The target is the phosphocarrier protein HPr from Clostridia.

Target sequence: MVSKVVKVVNAEGLHMRPAGIVAKAAKDHPECEIMMKANGKDIKAKAVMQIMAAGIKKDTEVEIIVTGENEQAVLDEFVKMFEDGFGE

Starting nanobody, numbered sequentially along its chain: DVQLVESGGGLVQPGGSLRLSCAASGFTSDNIALGWFRQAPGKEREFIGAILVAIDFAFYAVSVKGRFTISRDNSKNTLYLQMNSLRPEDTAVYYCAAGDFKGFGRPNGNNYWGQGTLVTVSS

Co-folded model of the target and the binder:
Amino acid sequence: MVSKVVKVVNAEGLHMRPAGIVAKAAKDHPECEIMMKANGKDIKAKAVMQIMAAGIKKDTEVEIIVTGENEQAVLDEFVKMFEDGFGE
Amino acid sequence: DVQLVESGGGLVQPGGSLRLSCAASGFTSDNIALGWFRQAPGKEREFIGAILVAIDFAFYAVSVKGRFTISRDNSKNTLYLQMNSLRPEDTAVYYCAAGDFKGFGRPNGNNYWGQGTLVTVSS
Repeated sequence: MVSKVVKVVNAEGLHMRPAGIVAKAAKDHPECEIMMKANGKDIKAKAVMQIMAAGIKKDTEVEIIVTGENEQAVLDEFVKMFEDGFGE
Repeated sequence: DVQLVESGGGLVQPGGSLRLSCAASGFTSDNIALGWFRQAPGKEREFIGAILVAIDFAFYAVSVKGRFTISRDNSKNTLYLQMNSLRPEDTAVYYCAAGDFKGFGRPNGNNYWGQGTLVTVSS
């Protein structure tokens, strides 16, 4: 189990597009459980509806938690996506 | 102008299947979400599922996951909702919806709606 806290840089927060990108990336790693903690909620990274419901805004701190095979490499991938603002 | 026209609604028995179509036109970008909502009598409009066009990724509400499938045909600009294992609780007016990827599914988001098509699931 590895984790890192990232800050959301997107002006509109984790709206539908970045939420969908996170979920798609999480589904590409079936060997890992990928969880997020934000706004006092535990969020499955695969579930767009949970991400959207969490109300994650710009500057919200999100803890990304990865458990599984190659967990550090998968964590680094997700950290980079957040830091890059999902191409926005 | 964006236009959305639903078709394919009707009466179906419990356990049956139905495919809805949405003819979508007037979009200038693939940075959009296309999706389905429904509204049962006396209830608020409920999100069913959507596809993010730019990344070709579909997702669904828990209430329909595993039973409903969203697809689209780029050559015809048509969005589909395949509904399987239908239940009386699925009875509703089904709406096709579209919006930019920043606003779709948010309160006060700038979304476009079709006229709706009625689906009745009854013996």

All structures and binding changes described here come from a model's predictions, not from measurements.

## Variant 1: L52I

What happens when L52I swaps a CDR2 leucine for its isomer?

Result: The variant outperforms the starting design in silico. Both side chains rest against the target's Met16, so the gain may reflect a better fit of isoleucine's branching. This variant becomes the reference, the best design so far, on which further replacements are made and judged.

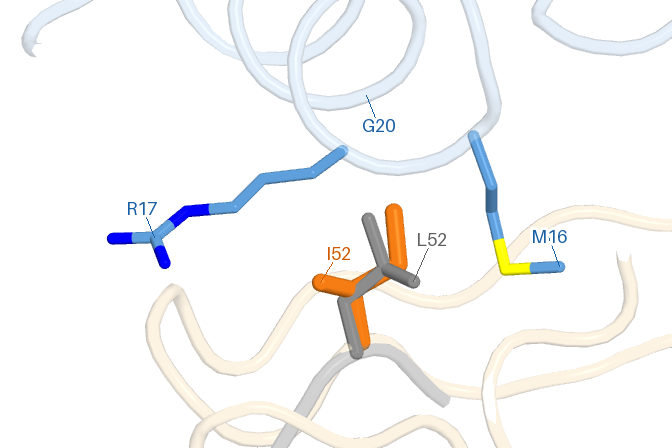
L52I with the old side chain in gray, the new one in orange, and target residues Met16, Arg17 and Gly20 in blue. Only one of the repeated predictions is pictured each time, with dashes for its possible hydrogen bonds; the description keeps to bonds found in a majority of the models.

## Variant 2: I55N

How does a polar amide fare in CDR2, with I55N?

Result: It is predicted to impair binding severely. Ile55 lies against the target's Gly20 and Ile21, and its backbone hydrogen-bonds to HPr's Lys24. The model cannot place the asparagine variant reliably, but lost hydrophobic packing is a plausible cause.

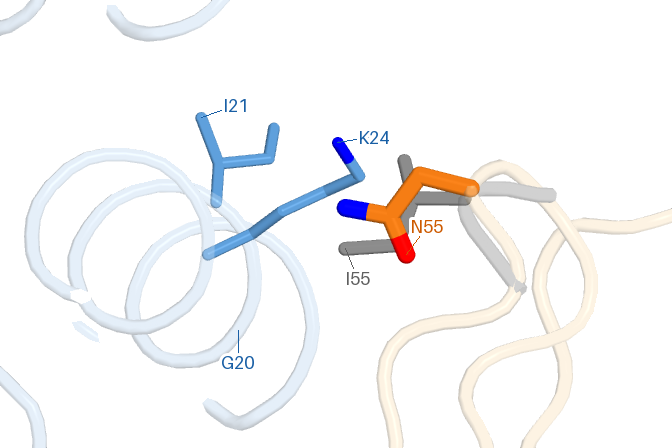
I55N with target residues Gly20, Ile21 and Lys24.

## Variant 3: D30S

Does it matter when D30S removes a negative charge from CDR1?

Result: The replacement is predicted to be tolerated, with essentially no change. Neither aspartate nor serine makes a consistent contact with HPr, and the reference keeps Asp30.

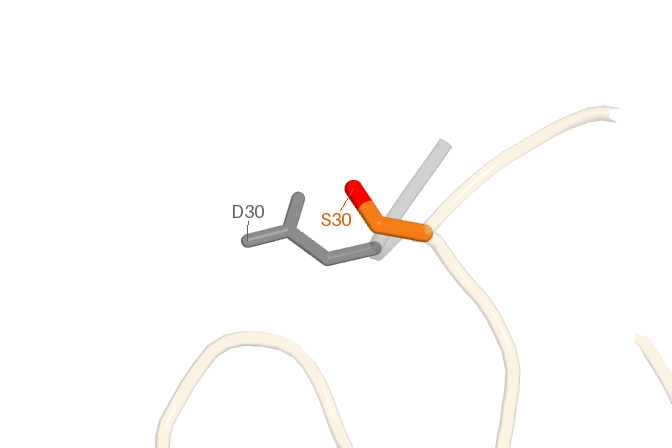
D30S, with no target residue near enough to show.

## Variant 4: F101W

What does a larger aromatic ring in CDR3 do, with F101W?

Result: Predicted binding stays about level. In the reference, Phe101 touches the target's Met16. Trp101 instead leans on HPr's Arg17, while its backbone hydrogen-bonds to His15 and to the backbone of Met16. The rearrangement brings no clear net benefit, so Phe101 stays.

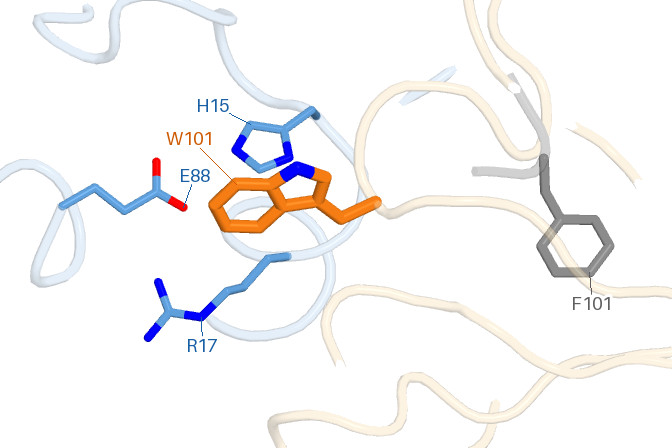
F101W with target residues His15, Arg17 and Glu88, the old binder overlaid on the new pose.

## Variant 5: A58W

What comes of adding bulk to CDR2 through A58W?

Result: The variant is a poorer predicted binder. Ala58 has no regular partner on the target, and tryptophan only grazes HPr's Lys27. These contacts do not explain the decline, though a large ring could disturb its neighbours in the nanobody.

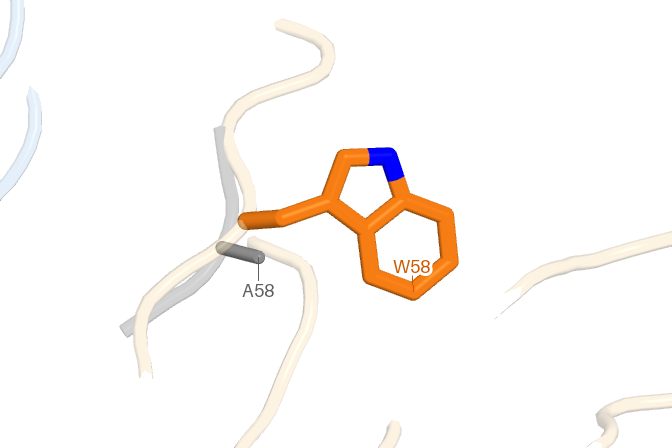
A58W, with no target residue close enough to appear.

## Variant 6: F57M

How does F57M, trading a CDR2 ring for a flexible chain, compare?

Result: It underperforms the reference in silico. Phe57 spreads across the target's Gly20, Ala23, Lys24 and Lys27 and reaches Val48. Methionine loses Lys27 and Val48, suggesting that a broad ring covers this helical surface better than a narrow chain.

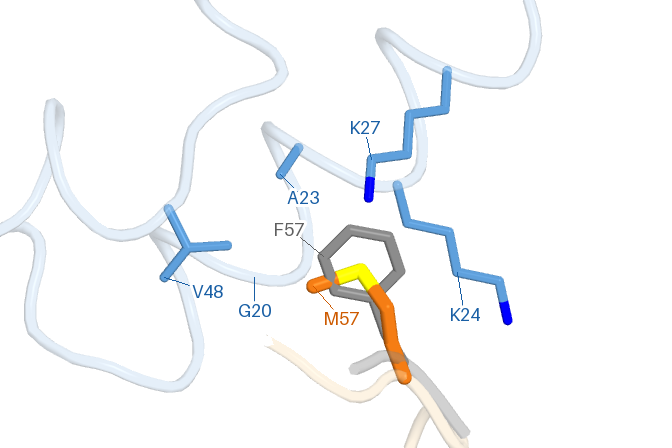
F57M with target residues Gly20, Ala23, Lys24, Lys27 and Val48.

## Variant 7: I52F

What if I52F makes position 52 aromatic?

Result: The replacement is predicted to be highly damaging. Ile52 sits against the target's Met16, whereas the variant has no dependable modelled placement. Phenylalanine is also hydrophobic, so its size or shape is the likelier problem.

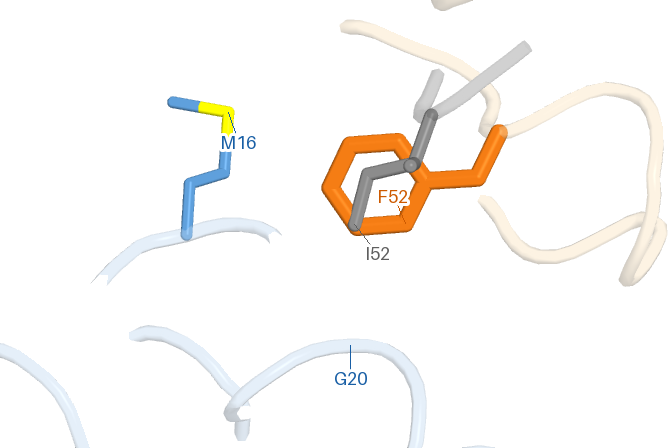
I52F with target residues Met16 and Gly20.

## Variant 8: G105L

What follows when G105L gives a CDR3 glycine a side chain?

Result: The replacement is predicted to improve binding. Gly105 makes no lasting contact with HPr, but leucine reaches the target's Met16. It probably buries more of that nonpolar side chain, which the nanobody already approaches from CDR2 and CDR3. Leu105 joins Ile52 in the reference.

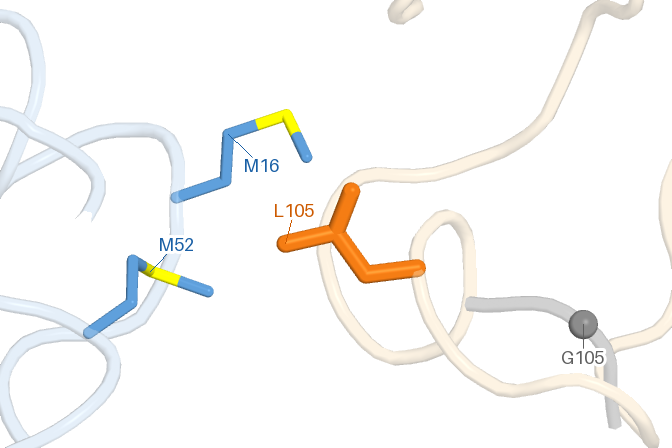
G105L with target residues Met16 and Met52, the old binder overlaid on the new pose.

## Variant 9: F104R

How does the neighbouring position respond to a positive charge, with F104R?

Result: The variant is a much poorer predicted binder. Phe104 presses against the target's Met16, while arginine lies against His15 instead. The nanobody's Phe101 also loses its contact with Met16, so the replacement appears to unsettle the wider hydrophobic cluster.

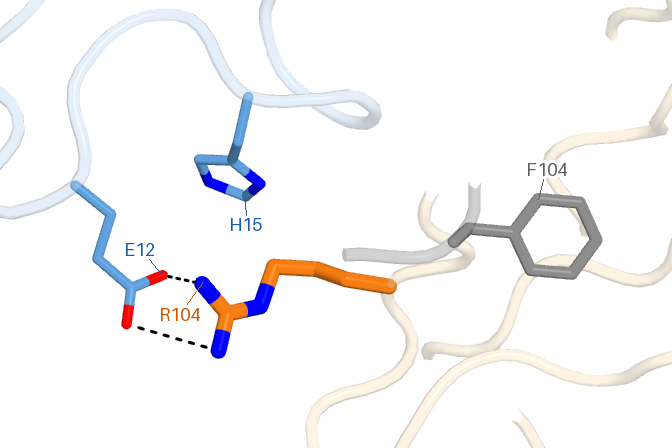
F104R with target residues Glu12 and His15, the old binder overlaid on the new pose.

## Variant 10: F59L

What is the effect of F59L, which puts an aliphatic side chain in place of a CDR2 ring?

Result: It underperforms in silico by a wide margin. Phe59 spans the target's Met16, Val48 and Met49. Leucine keeps Met16 and Val48 but misses Met49, which suggests that hydrophobicity alone is not enough here.

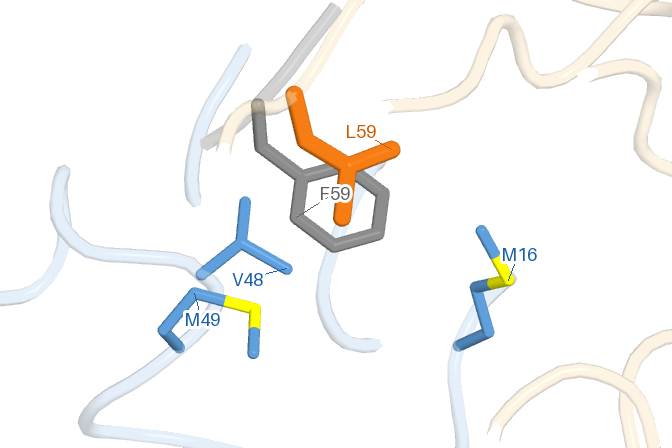
F59L with target residues Met16, Val48 and Met49.

## Variant 11: F104Y

What does the single hydroxyl added by F104Y do?

Result: It is predicted to impair binding sharply. Tyr104 hydrogen-bonds to the backbone of the target's Glu12 and touches His15, and the nanobody's Ile55 gains packing against HPr's Lys24. However, binder positions 104 and 101 both let go of the target's Met16, as they do with arginine. The new contacts apparently cannot make up for that loss.

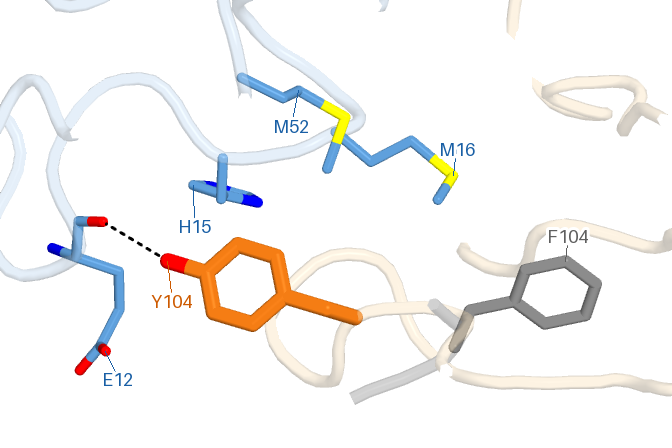
F104Y with target residues Glu12, His15, Met16 and Met52.

## Variant 12: I52K

How does a long, charged side chain fare at position 52, with I52K?

Result: Lysine is predicted to be very damaging. The model finds no trustworthy arrangement for this complex, so any explanation is tentative. The replacement would put a positive charge where Ile52 meets the target's nonpolar Met16, close to HPr's positively charged Arg17.

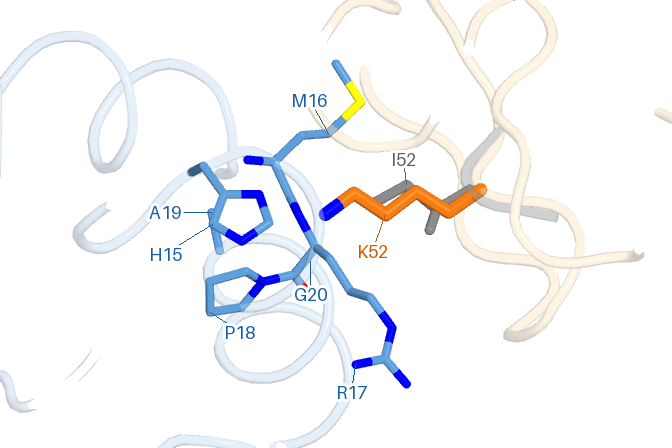
I52K overlaid on the earlier design's pose, with target residues His15 through Gly20.

## Variant 13: F59I

What happens with F59I, whose side chain branches next to the backbone?

Result: This is a far poorer predicted binder than the reference. Like leucine, isoleucine holds on to the target's Met16 and Val48 but gives up Met49. Moving the branch does not seem to substitute for the ring's reach and flat face.

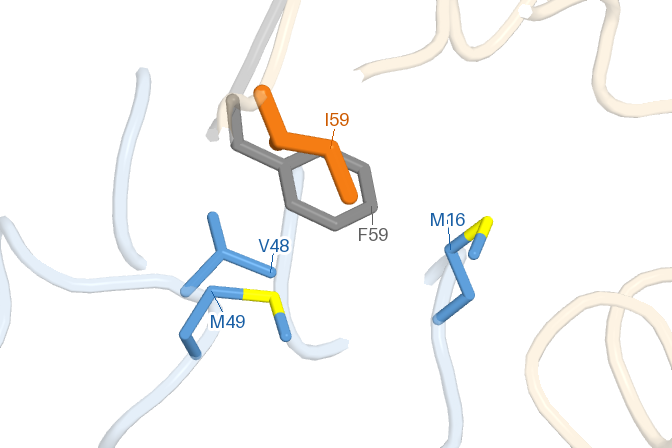
F59I with target residues Met16, Val48 and Met49.

## Variant 14: F59V

How does the smaller valine of F59V compare?

Result: It underperforms heavily in silico. Of Phe59's partners on HPr, valine retains only Val48, losing Met16 and Met49. The short side chain probably leaves much of this patch uncovered.

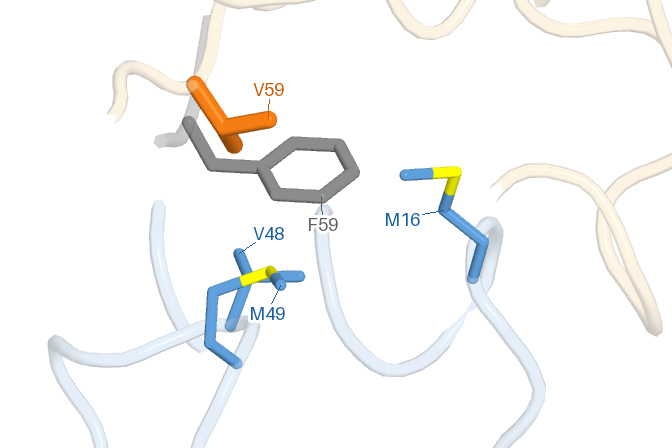
F59V with target residues Met16, Val48 and Met49.

## Variant 15: A54D

What does a negative charge in CDR2 do, with A54D?

Result: The replacement is predicted to be advantageous. Ala54 has no stable contact with the target, whereas aspartate forms a salt bridge with HPr's Arg17. Pairing opposite charges beside the hydrophobic cluster likely explains the gain. The reference now carries L52I/A54D/G105L.

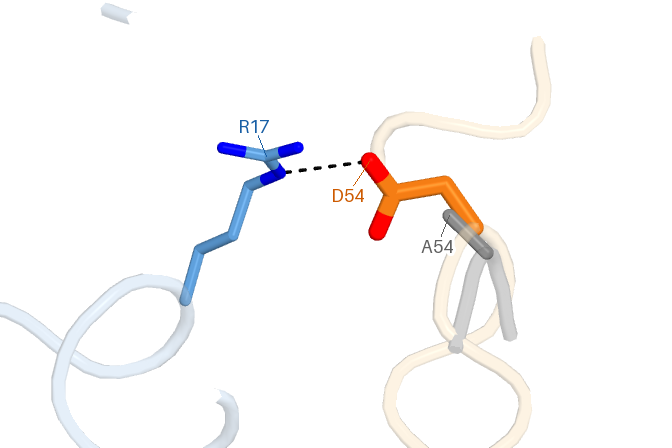
A54D with target residue Arg17.

## Variant 16: F59V alongside Asp54

How does F59V behave with Asp54 in place?

Result: The variant is a poorer predicted binder than the updated reference. Valine now touches the target's Val48 and Met49 but still lacks the ring's contact with Met16. The nanobody's Ile52 and Asp54 gain packing against HPr's Arg17, which may be why the penalty is milder than before.

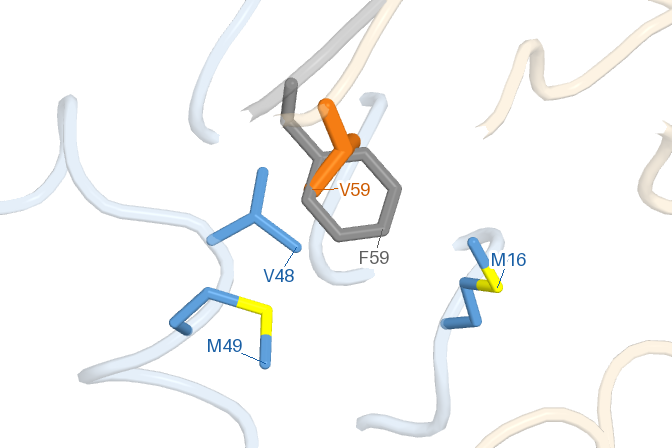
F59V with target residues Met16, Val48 and Met49.

## Variant 17: F59W

What if F59W enlarges the ring?

Result: Tryptophan is predicted to impair binding greatly. Like phenylalanine, it contacts the target's Met16, Val48 and Met49, but the nanobody's framework residue Phe47 loses its own contact with Met49. The extra bulk may crowd this neighbour away, and Phe59 stays.

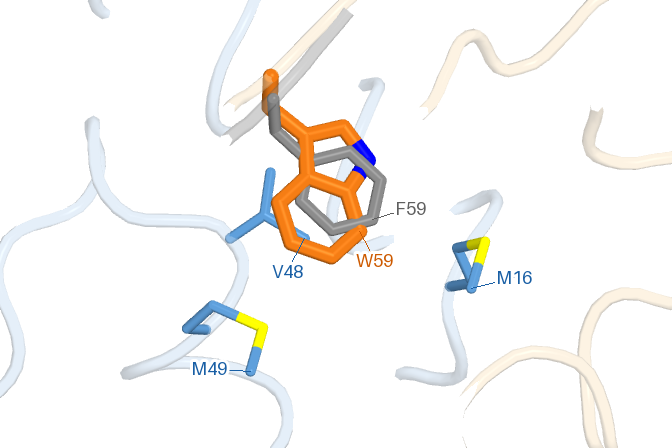
F59W with target residues Met16, Val48 and Met49.

## What HPr wants from a binder

The best design overall is variant 15, carrying L52I/A54D/G105L. It is a far better predicted binder than the start, and its interface is modelled with confidence.

Final sequence: DVQLVESGGGLVQPGGSLRLSCAASGFTSDNIALGWFRQAPGKEREFIGAIIVDIDFAFYAVSVKGRFTISRDNSKNTLYLQMNSLRPEDTAVYYCAAGDFKGFLRPNGNNYWGQGTLVTVSS

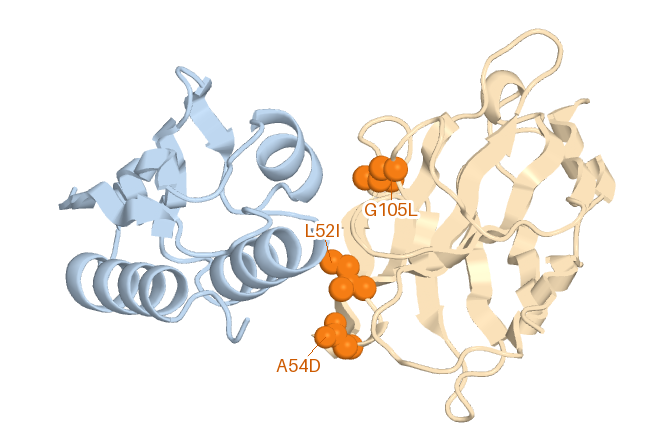
The final complex, with HPr in pale blue, the nanobody in pale orange, and side chains that differ from the start as orange spheres.

The predictions favor a close-fitting hydrophobic enclosure around the target's Met16, built from the nanobody's Ala33, Ile52, Phe59, Phe101, Phe104 and Leu105. In the final model, Phe47, Phe59 and Leu105 together extend this cover over HPr's Val48, Met49 and Met52. Among the side chains tried, the preferred ones are isoleucine at 52, phenylalanine at 59 and 104, and leucine at 105, while 101 accepts phenylalanine or tryptophan.

Along the target helix from Gly20 to Lys27, the predictions favor the binder's nonpolar Ile55 and the broad ring of Phe57. Charge appears to suit places where HPr offers an opposite one: Asp54 pairs with the target's Arg17, and Lys102 with its Glu12, although no variant tests Lys102.

The replacements to avoid, according to the predictions, are an aromatic ring or a lysine at 52, a polar amide at 55, methionine at 57, tryptophan at 58, and either smaller or larger hydrophobic side chains at 59. At 104, they favor keeping the contact with the target's Met16, even when a more polar side chain offers a new hydrogen bond.